# Mutating an antibody against a Clostridiaceae nuclease-domain protein

Our target sequence: MKGYIRVGKIHSKVARLAGFNANGDVFASPGVYKHIRKRHFKQLGQNAIDNMTAIMKSILSSPDFIGHDPEKGATSIELVKKAGPFILLALEVDTENNYIYVASLYPLTEGKICSRLHSGRLIPLTSISEFKHLEKKIL

Our starting antibody Fv: VH: QVQLQQSGAELMKPGASVKISCKATGYTFTNDLFEWVKQRPGHGLEWIGEILQGVNLTNYNEKFKGKATFTADTSSNTAYMQLSSLTSEDSAVYYCARRVYFGFGAMLYWGQGTSVTVSS VL: DIKMTQSPSSMYASLGERVTITCKASQDVKDHVSWFQQKPGKSPKTLIYRTSYLADGVPSRFSGSGSGQDYSLTISSLEYEDMGIYYCLQSYSMPSTFGSGTKLEIK

Co-folded model of the target and the binder:
């Protein structure tokens, strides 16, 4: 697709842990950059807006927390990284065209991080080796 | 196996402060939610709050804001709760519990409890 | 705060009986309900997490069920070692809140 940027990958083990029904490459469309700027500029600020692709890539390579939107279930995965603020990268699968795309990027308050960890909407992560251990116990 | 070892019983005077420790042992020691629970005889169990150890985020039950303060030491895998300005109402058994995640389920593993007695 | 209304507050049952303890949440807690057993002088012990998952080392006579606002703990065949106080806990919304407990005694 013209203008689409590959920003990273969801590995099958991460997908299974999150209950996400897809794995593989993740793409950001030109439209999602416009959406993020329109909806989240006030909360993100200019520096984050100017560096959205780098932020998406950073979150995908080394997230601190994972989860999903309970309203969307298995077609969504959420990745969160602490990089000063806590920043959430929302991903979804396009079931018609069979690819993973960036749905949004926005910060979470410390209060929301705590409440989502408390409810289990988000779970903490530390490393790929801990993913392997958790997968073995869960799956 | 996750195990939590709490510090020993404390006899305290009114107005003093006490610090209770909760040392975790097991496979995963970072980025854990440590929960704190109060139990007085006849009053059941009350959730005090929690700390996410790896990033030191805290969340307090509004009832205990100003009374309880959580800290953690990642190098020793130990969470702490300090209770300030002790009164007789603070006399209780205090539990720590560790939230361990299994997918999007979480199980609590409990410490043995720490008895705090505030003398009149 | 979400209120967990636990019932009964106490009960007597005979060995081998099926026992059911219930908790009703004041709002939907999305299956984030745990059940604990506490024996005199001991810390709570997790029996069930996330509504229906049996904790390691807990006998299979224990089971949990429910959804939305209504949750239950069942002991299929009561044994002497099951005496104690049982608590539910919701962990969906902060603050986490416990039920008031159910004292289970053997006739």
């Amino acid at each position: 697709m013209k203008g689409y940027i590959r920003v990273g990958k969801i590995h099958s083990k991460v997908a299974r842990l999150a209950g996400f029904n897809a794995n593989g490459d993740v793409f950001a469309s030109p439209g999602v950059y416009k959406h993020i700027r329109k909806r989240h500029f006030k909360q993100l600020g200019q520096n984050a807006i100017d560096n959205m692709t780098a932020i998406m890539k950073s979150i995908l390579s080394s997230p601190d927390f994972i989860g999903h939107d309970p309203e969307k279930g298995a077609t969504s995965i959420e990745l969160v990284k602490k990089a000063g603020p806590f920043i959430l990268l929302a991903l979804e699968v396009d079931t018609e065209n069979n690819y993973i795309y960036v749905a949004s990027l926005y910060p979470l308050t410390e209060g929301k991080i705590c409440s989502r960890l408390h409810s289990g909407r988000l779970i903490p992560l530390t490393s790929i080796s801990e993913f392997k251990h958790l997968e073995k116990k869960i799956l | 196996q996750v195990q939590l070892q709490q510090s020993g019983a404390e006899l305290m005077k009114p107005g003093a402060s006490v610090k209770i420790s909760c040392k975790a042992t097991g496979y995963t020691f970072t980025n854990d939610l440590f929960e704190w629970v109060k139990q007085r005889p006849g009053h059941g169990l009350e959730w005090i709050g929690e700390i996410l150890q790896g990033v030191n985020l805290t969340n307090y039950n509004e009832k205990f804001k100003g009374k309880a303060t959580f800290t953690a030491d990642t190098s020793s895998n130990t969470a702490y709760m300090q209770l300030s300005s002790l009164t007789s109402e603070d006399s209780a058994v205090y539990y720590c519990a560790r939230r361990v995640y299994f997918g999007f389920g979480a199980m609590l593993y409990w410490g043995q409890g720490t008895s705090v007695t505030v003398s009149s | 705060d979400i209120k967990m209304t636990q019932s009964p507050s106490s009960m007597y049952a005979s060995l081998g009986e099926r026992v059911t303890i219930t908790c009703k949440a004041s709002q939907d807690v999305k299956d984030h309900v745990s059940w604990f057993q506490q024996k005199p002088g001991k810390s709570p012990k997790t029996l069930i997490y996330r509504t229906s998952y049996l904790a390691d080392g807990v006998p299979s006579r224990f089971s949990g069920s429910g959804s939305g606002q209504d949750y239950s703990l069942t002991i299929s065949s009561l044994e002497y070692e099951d005496m104690g106080i049982y608590y539910c806990l919701q962990s969906y919304s902060m603050p986490s809140t416990f039920g008031s407990g159910t004292k289970l005694e053997i006739k």

The target is a Phage-Barnase-EndoU-ColicinE5/D-RelE like nuclease 3 domain-containing protein from Clostridiaceae, and this sequence may be just one domain of it. The site runs along a helical stretch bearing C114, L117, H118 and S119, then through a loop into a strand with I123 and P124. Around it lie P70, E71, F86 and F131.

Every structure and outcome here comes from a computer model, so treat them as plausible but untested. Antibody residues are labelled VH or VL and numbered sequentially along each chain; unlabelled residues are the target's. We compare each variant with the parent, meaning the best design so far.

## VL H32->Y

We begin in CDR-L1, where VL H32 hydrogen-bonds to the backbone of S119. Placed in the parent, tyrosine shifts predicted binding favorably, so we keep it.

The ring rests against S119 without that hydrogen bond. Elsewhere, VH L33 and VH R99 reach H118, and VL K30 forms a salt bridge with E71. A broader aromatic surface probably seats the antibody better.

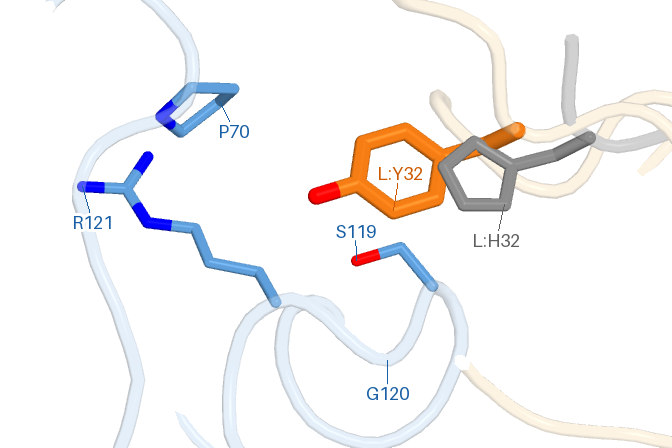
VL H32->Y beside P70, S119, G120 and R121, with the old side chain gray, the new one orange and target residues blue. Only one of the repeated predictions is pictured each time, with dashes for its possible hydrogen bonds; only those that persist from model to model count as bonds in the text.

## VH Y101->I and VL S96->K

Next, a pair. VH Y101, in CDR-H3, hydrogen-bonds to the backbone of L117 and lies across L117, G120, I123 and P124. VL S96, in CDR-L3, hydrogen-bonds to H118. According to the prediction, this variant binds far worse than the parent.

The model cannot place it reliably. Isoleucine lacks tyrosine's ring and hydroxyl, while lysine puts a long, charged chain where a small one fitted. Either could be responsible.

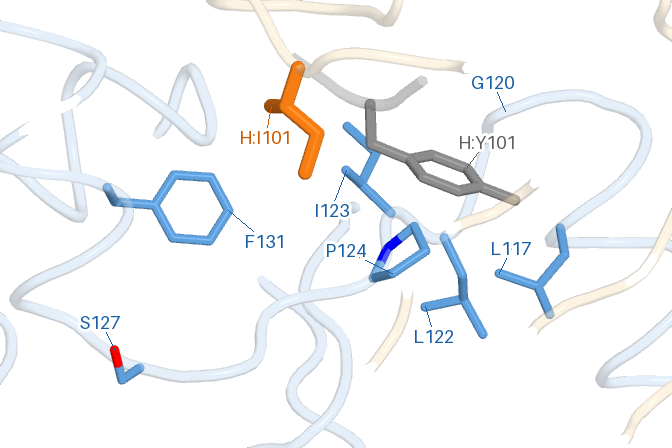
VH Y101->I, shown with L117, G120, L122, I123, P124, S127 and F131.

## VH F102->L and VL Y32->H

VH F102, in CDR-H3, only grazes L134. VL Y32 sits against S119, and here returns to histidine. Predicted affinity goes down, and the parent stays.

Again we have no dependable pose. Giving up the helpful tyrosine plausibly costs something, but this pair cannot tell us what the leucine contributes.

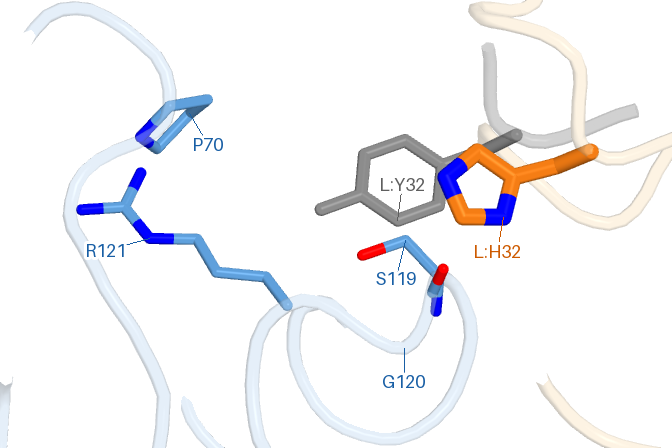
VL Y32->H near P70, S119, G120 and R121.

## VH R99->I

VH R99, in CDR-H3, leans on H118 and hydrogen-bonds to its backbone. With the parent as baseline, isoleucine raises predicted affinity by a large margin, and this becomes our new parent.

Isoleucine keeps the H118 contact without the hydrogen bond. VH F104 picks up A18, I66 and G67, while VH L57 and VL M94 let go of C114. Why the gain? Burying arginine's charge is probably expensive, and a compact hydrocarbon covers the histidine without that cost.

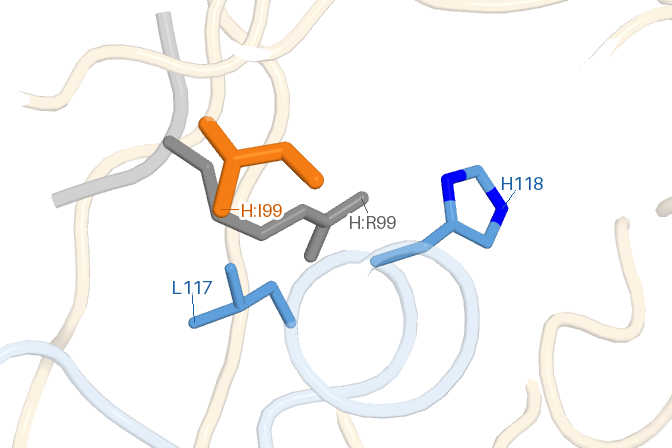
VH R99->I next to L117 and H118.

## VH L33->K and VL Y32->H

VH L33, in CDR-H1, touches L117 and H118, and VL Y32 now touches P70 as well as S119. The model classes this pair as strongly affinity-reducing, so we leave it behind.

The lysine hydrogen-bonds to the backbone of L117, and the histidine to that of S119. But the antibody shifts: VH E35 loses its hydrogen bond to H118, and VH Y101 its packing against L117. A buried charge, the missing tyrosine or both may be at fault. Notice that new hydrogen bonds need not mean a better design.

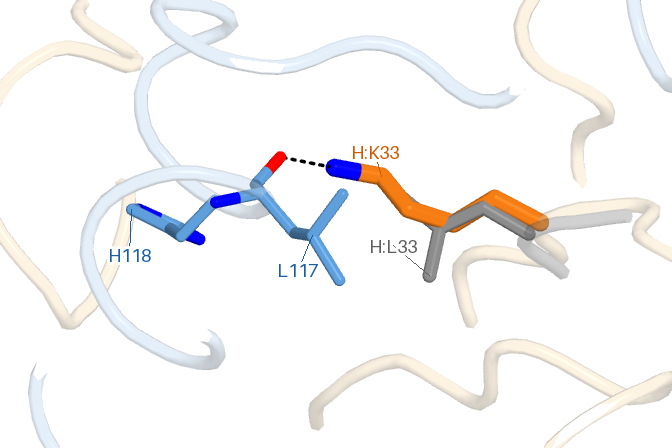
VH L33->K with L117 and H118, the old binder overlaid on the new pose.

## VH L33->W

Now we mutate VH L33 alone, again starting from its contacts with L117 and H118. Against the parent, the computed result is far worse, and we drop it.

Tryptophan meets C114 instead. VH L57 also gains C114 but loses F86, VH L52 loses L117, and VH E50 loses C114. The likely trouble is bulk, with the rigid double ring disturbing its neighbors' fit.

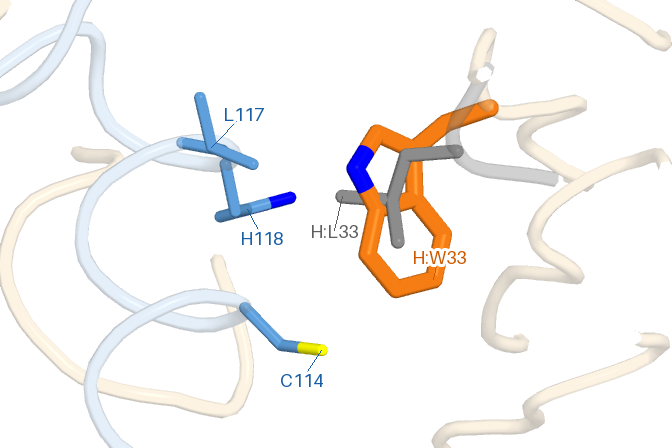
VH L33->W among C114, L117 and H118.

## VH L33->Q and VH L57->I

Here we change that same leucine over L117 and H118 together with VH L57, which contacts F86 and E110 from CDR-H2. In the parent, these mutations move predicted binding in a favorable direction, and both carry forward.

Glutamine settles against C114 and hydrogen-bonds to its backbone. Isoleucine retains F86 and E110 and adds C114. VH E35 gains packing against H118, though VH F104 leaves A18 and I66. A neutral, flexible amide may fit where lysine and tryptophan seem not to, but we cannot divide the credit between the mutations.

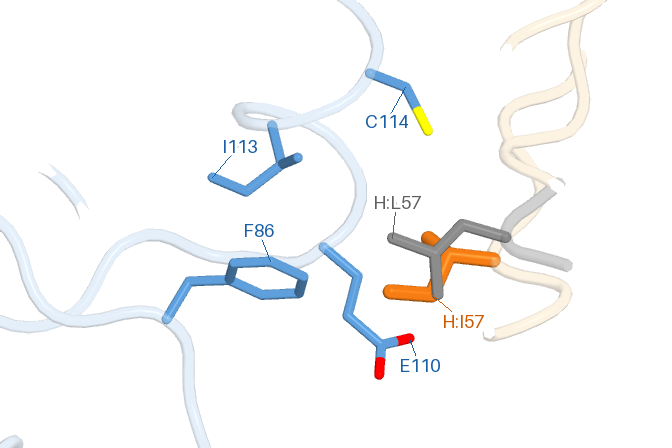
VH L57->I facing F86, E110, I113 and C114.

## VH F102->L

We return to VH F102, with its faint contact to L134, and mutate it on its own. The prediction has this variant binding worse than the parent, so phenylalanine stays.

Leucine brushes L134 just as lightly, so the contacts don't explain the loss. Perhaps the ring helps shape CDR-H3.

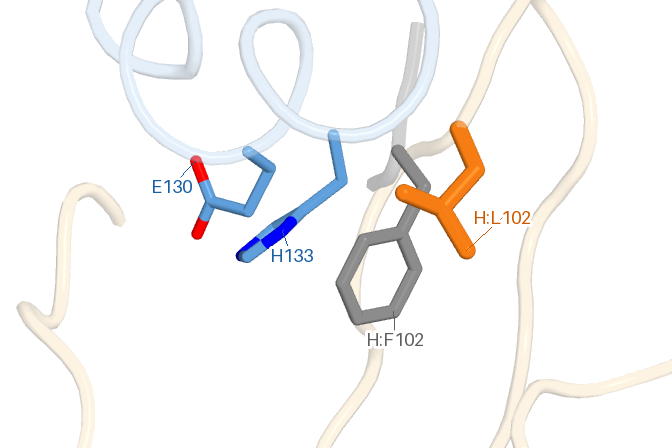
VH F102->L in the vicinity of E130 and H133.

## VH F104->A

Further along that loop, VH F104 now lies against F131. With alanine, predicted affinity falls sharply, and we keep the parent.

Alanine holds no lasting contact with the target, and the pose moves. Despite some gains elsewhere, VH Q33 loses C114 entirely and VH E35 loses its packing against H118. The large ring likely braces the antibody in position.

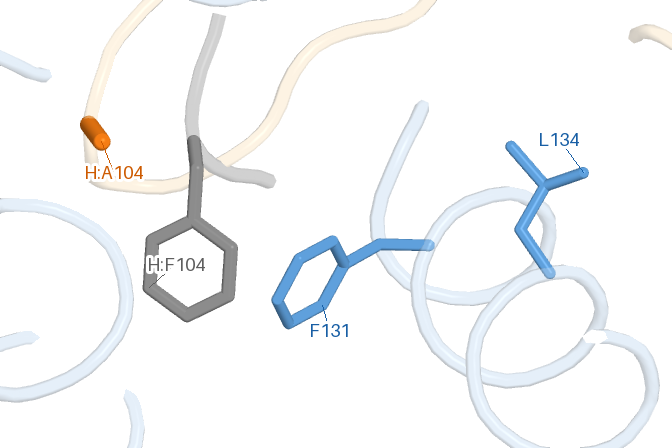
VH F104->A alongside F131 and L134.

## VH E35->H and VH G103->I

VH E35, in CDR-H1, both touches and hydrogen-bonds to H118. VH G103, in CDR-H3, just skims L17, I123, F131 and L134. Taking the parent as baseline, the pair greatly lowers expected affinity, and neither mutation is kept.

Histidine touches H118 without the hydrogen bond, and isoleucine reaches L17 and I138. VH R98 gains a salt bridge with E130, but VH Q33 loses C114 and VH I57 loses F86. The cause could be the missing carboxylate, a loop that needs glycine's flexibility, or both.

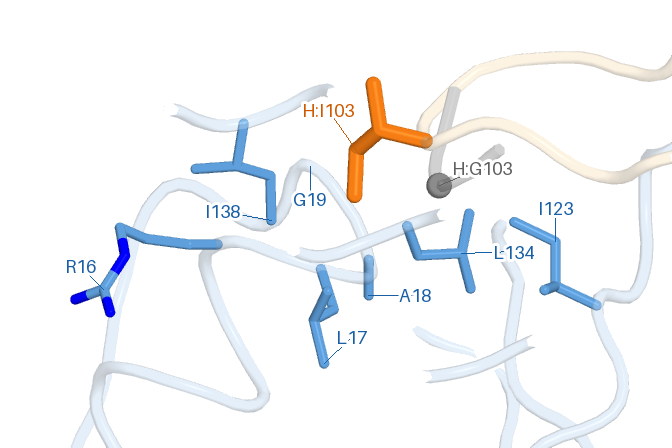
VH G103->I, drawn with R16, L17, A18, G19, I123, L134 and I138.

## VH I99->T

Back to VH I99, which rests on H118. The prediction classes threonine as strongly affinity-reducing, so isoleucine remains.

The model finds no convincing arrangement for the complex. Threonine is branched like isoleucine, but smaller and polar. Together with the arginine result, this suggests the position wants a substantial nonpolar surface.

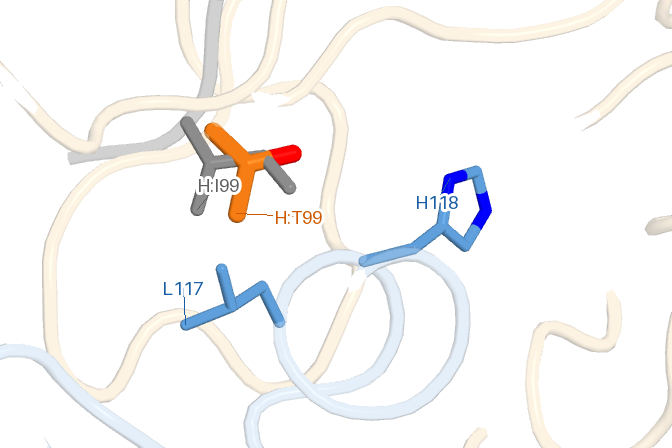
VH I99->T by L117 and H118, the variant overlaid on the earlier design's pose.

## VL S91->D

In CDR-L3, VL S91 sits against S119. Compared with the parent, aspartate comes out far worse in the model and is set aside.

We have no trustworthy pose to inspect. Plausibly, a negative charge in this close space sheds water without finding a compensating partner.

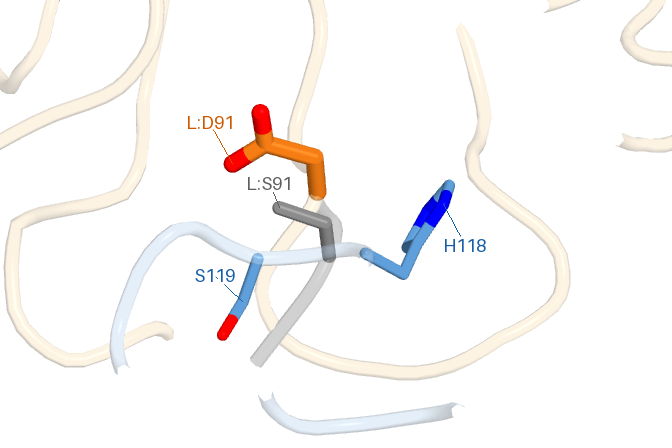
VL S91->D close to H118 and S119.

## VL M94->N

Nearby, VL M94 contacts S115 and H118. Put into the parent, asparagine leaves predicted binding about where it was, and we stay with methionine.

Asparagine makes only glancing contact with S115. VH E50 loses its hydrogen bond to H118 and VL S96 its packing there, while VL S91 gains contact with that histidine. Either the changes offset each other, or the lost contacts matter little.

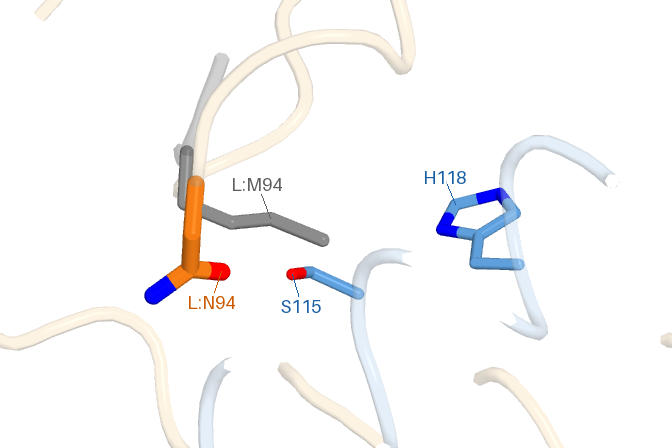
VL M94->N opposite S115 and H118.

## VH Y101->D

Now take VH Y101 alone, with its hydrogen bond to the L117 backbone and its spread over L117, G120, I123 and P124. According to the prediction, the aspartate variant binds far worse, and the parent stands.

Its placement is too uncertain to read. Aspartate is short and charged, probably a poor match for this largely nonpolar patch, and it cannot donate a hydrogen bond as tyrosine does.

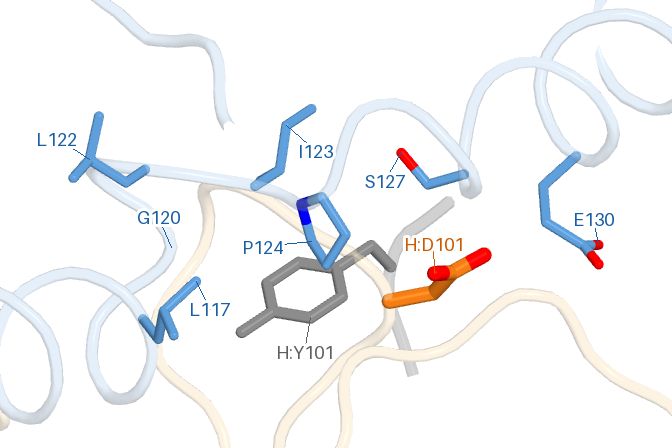
VH Y101->D with L117, G120, L122, I123, P124, S127 and E130, the variant overlaid on the earlier design's pose.

## What this target wants

Our best design carries VH L33->Q, VH L57->I, VH R99->I and VL H32->Y. It is predicted to bind far better than the starting antibody, with moderate confidence in the modelled interface.

Its sequence: VH: QVQLQQSGAELMKPGASVKISCKATGYTFTNDQFEWVKQRPGHGLEWIGEILQGVNITNYNEKFKGKATFTADTSSNTAYMQLSSLTSEDSAVYYCARIVYFGFGAMLYWGQGTSVTVSS VL: DIKMTQSPSSMYASLGERVTITCKASQDVKDYVSWFQQKPGKSPKTLIYRTSYLADGVPSRFSGSGSGQDYSLTISSLEYEDMGIYYCLQSYSMPSTFGSGTKLEIK

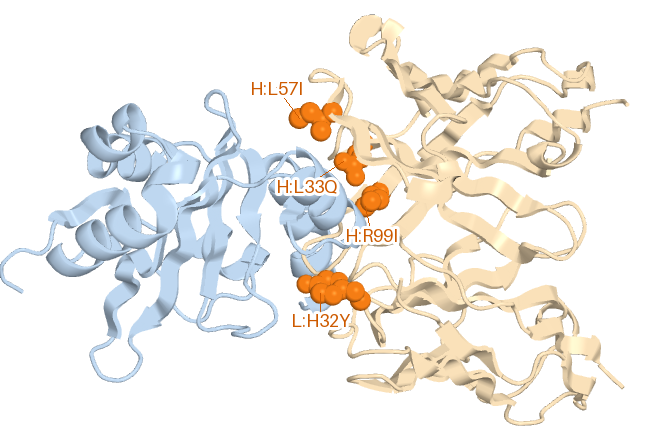
The final complex, with the target pale blue, the binder pale orange and side chains that differ from the start as orange spheres.

The predictions favor surrounding H118 with mixed chemistry: nonpolar cover from VH I99 and VH W47, and hydrogen bonds from VH E35, VH E50 and VL S96. Of these, only position 99 is tested alone, and isoleucine clearly beats arginine and threonine.

They also favor aromatic rings at VH 101 over L117 to P124, at VH 104 against F131, and at VL 32, where tyrosine meets P70, S119 and R121. Keep VH F102 too, despite its scant contact. Around C114, the preferred pair is glutamine at VH 33 with isoleucine at VH 57, while VL 94 tolerates asparagine.

Finally, the predictions argue against tryptophan's bulk at VH 33, against trimming the CDR-H3 aromatics, and against arginine at VH 99 or aspartate at VH 101 or VL 91. The modelled salt bridges sit at the rim instead, VL K30 with E71 and VL D56 with K137.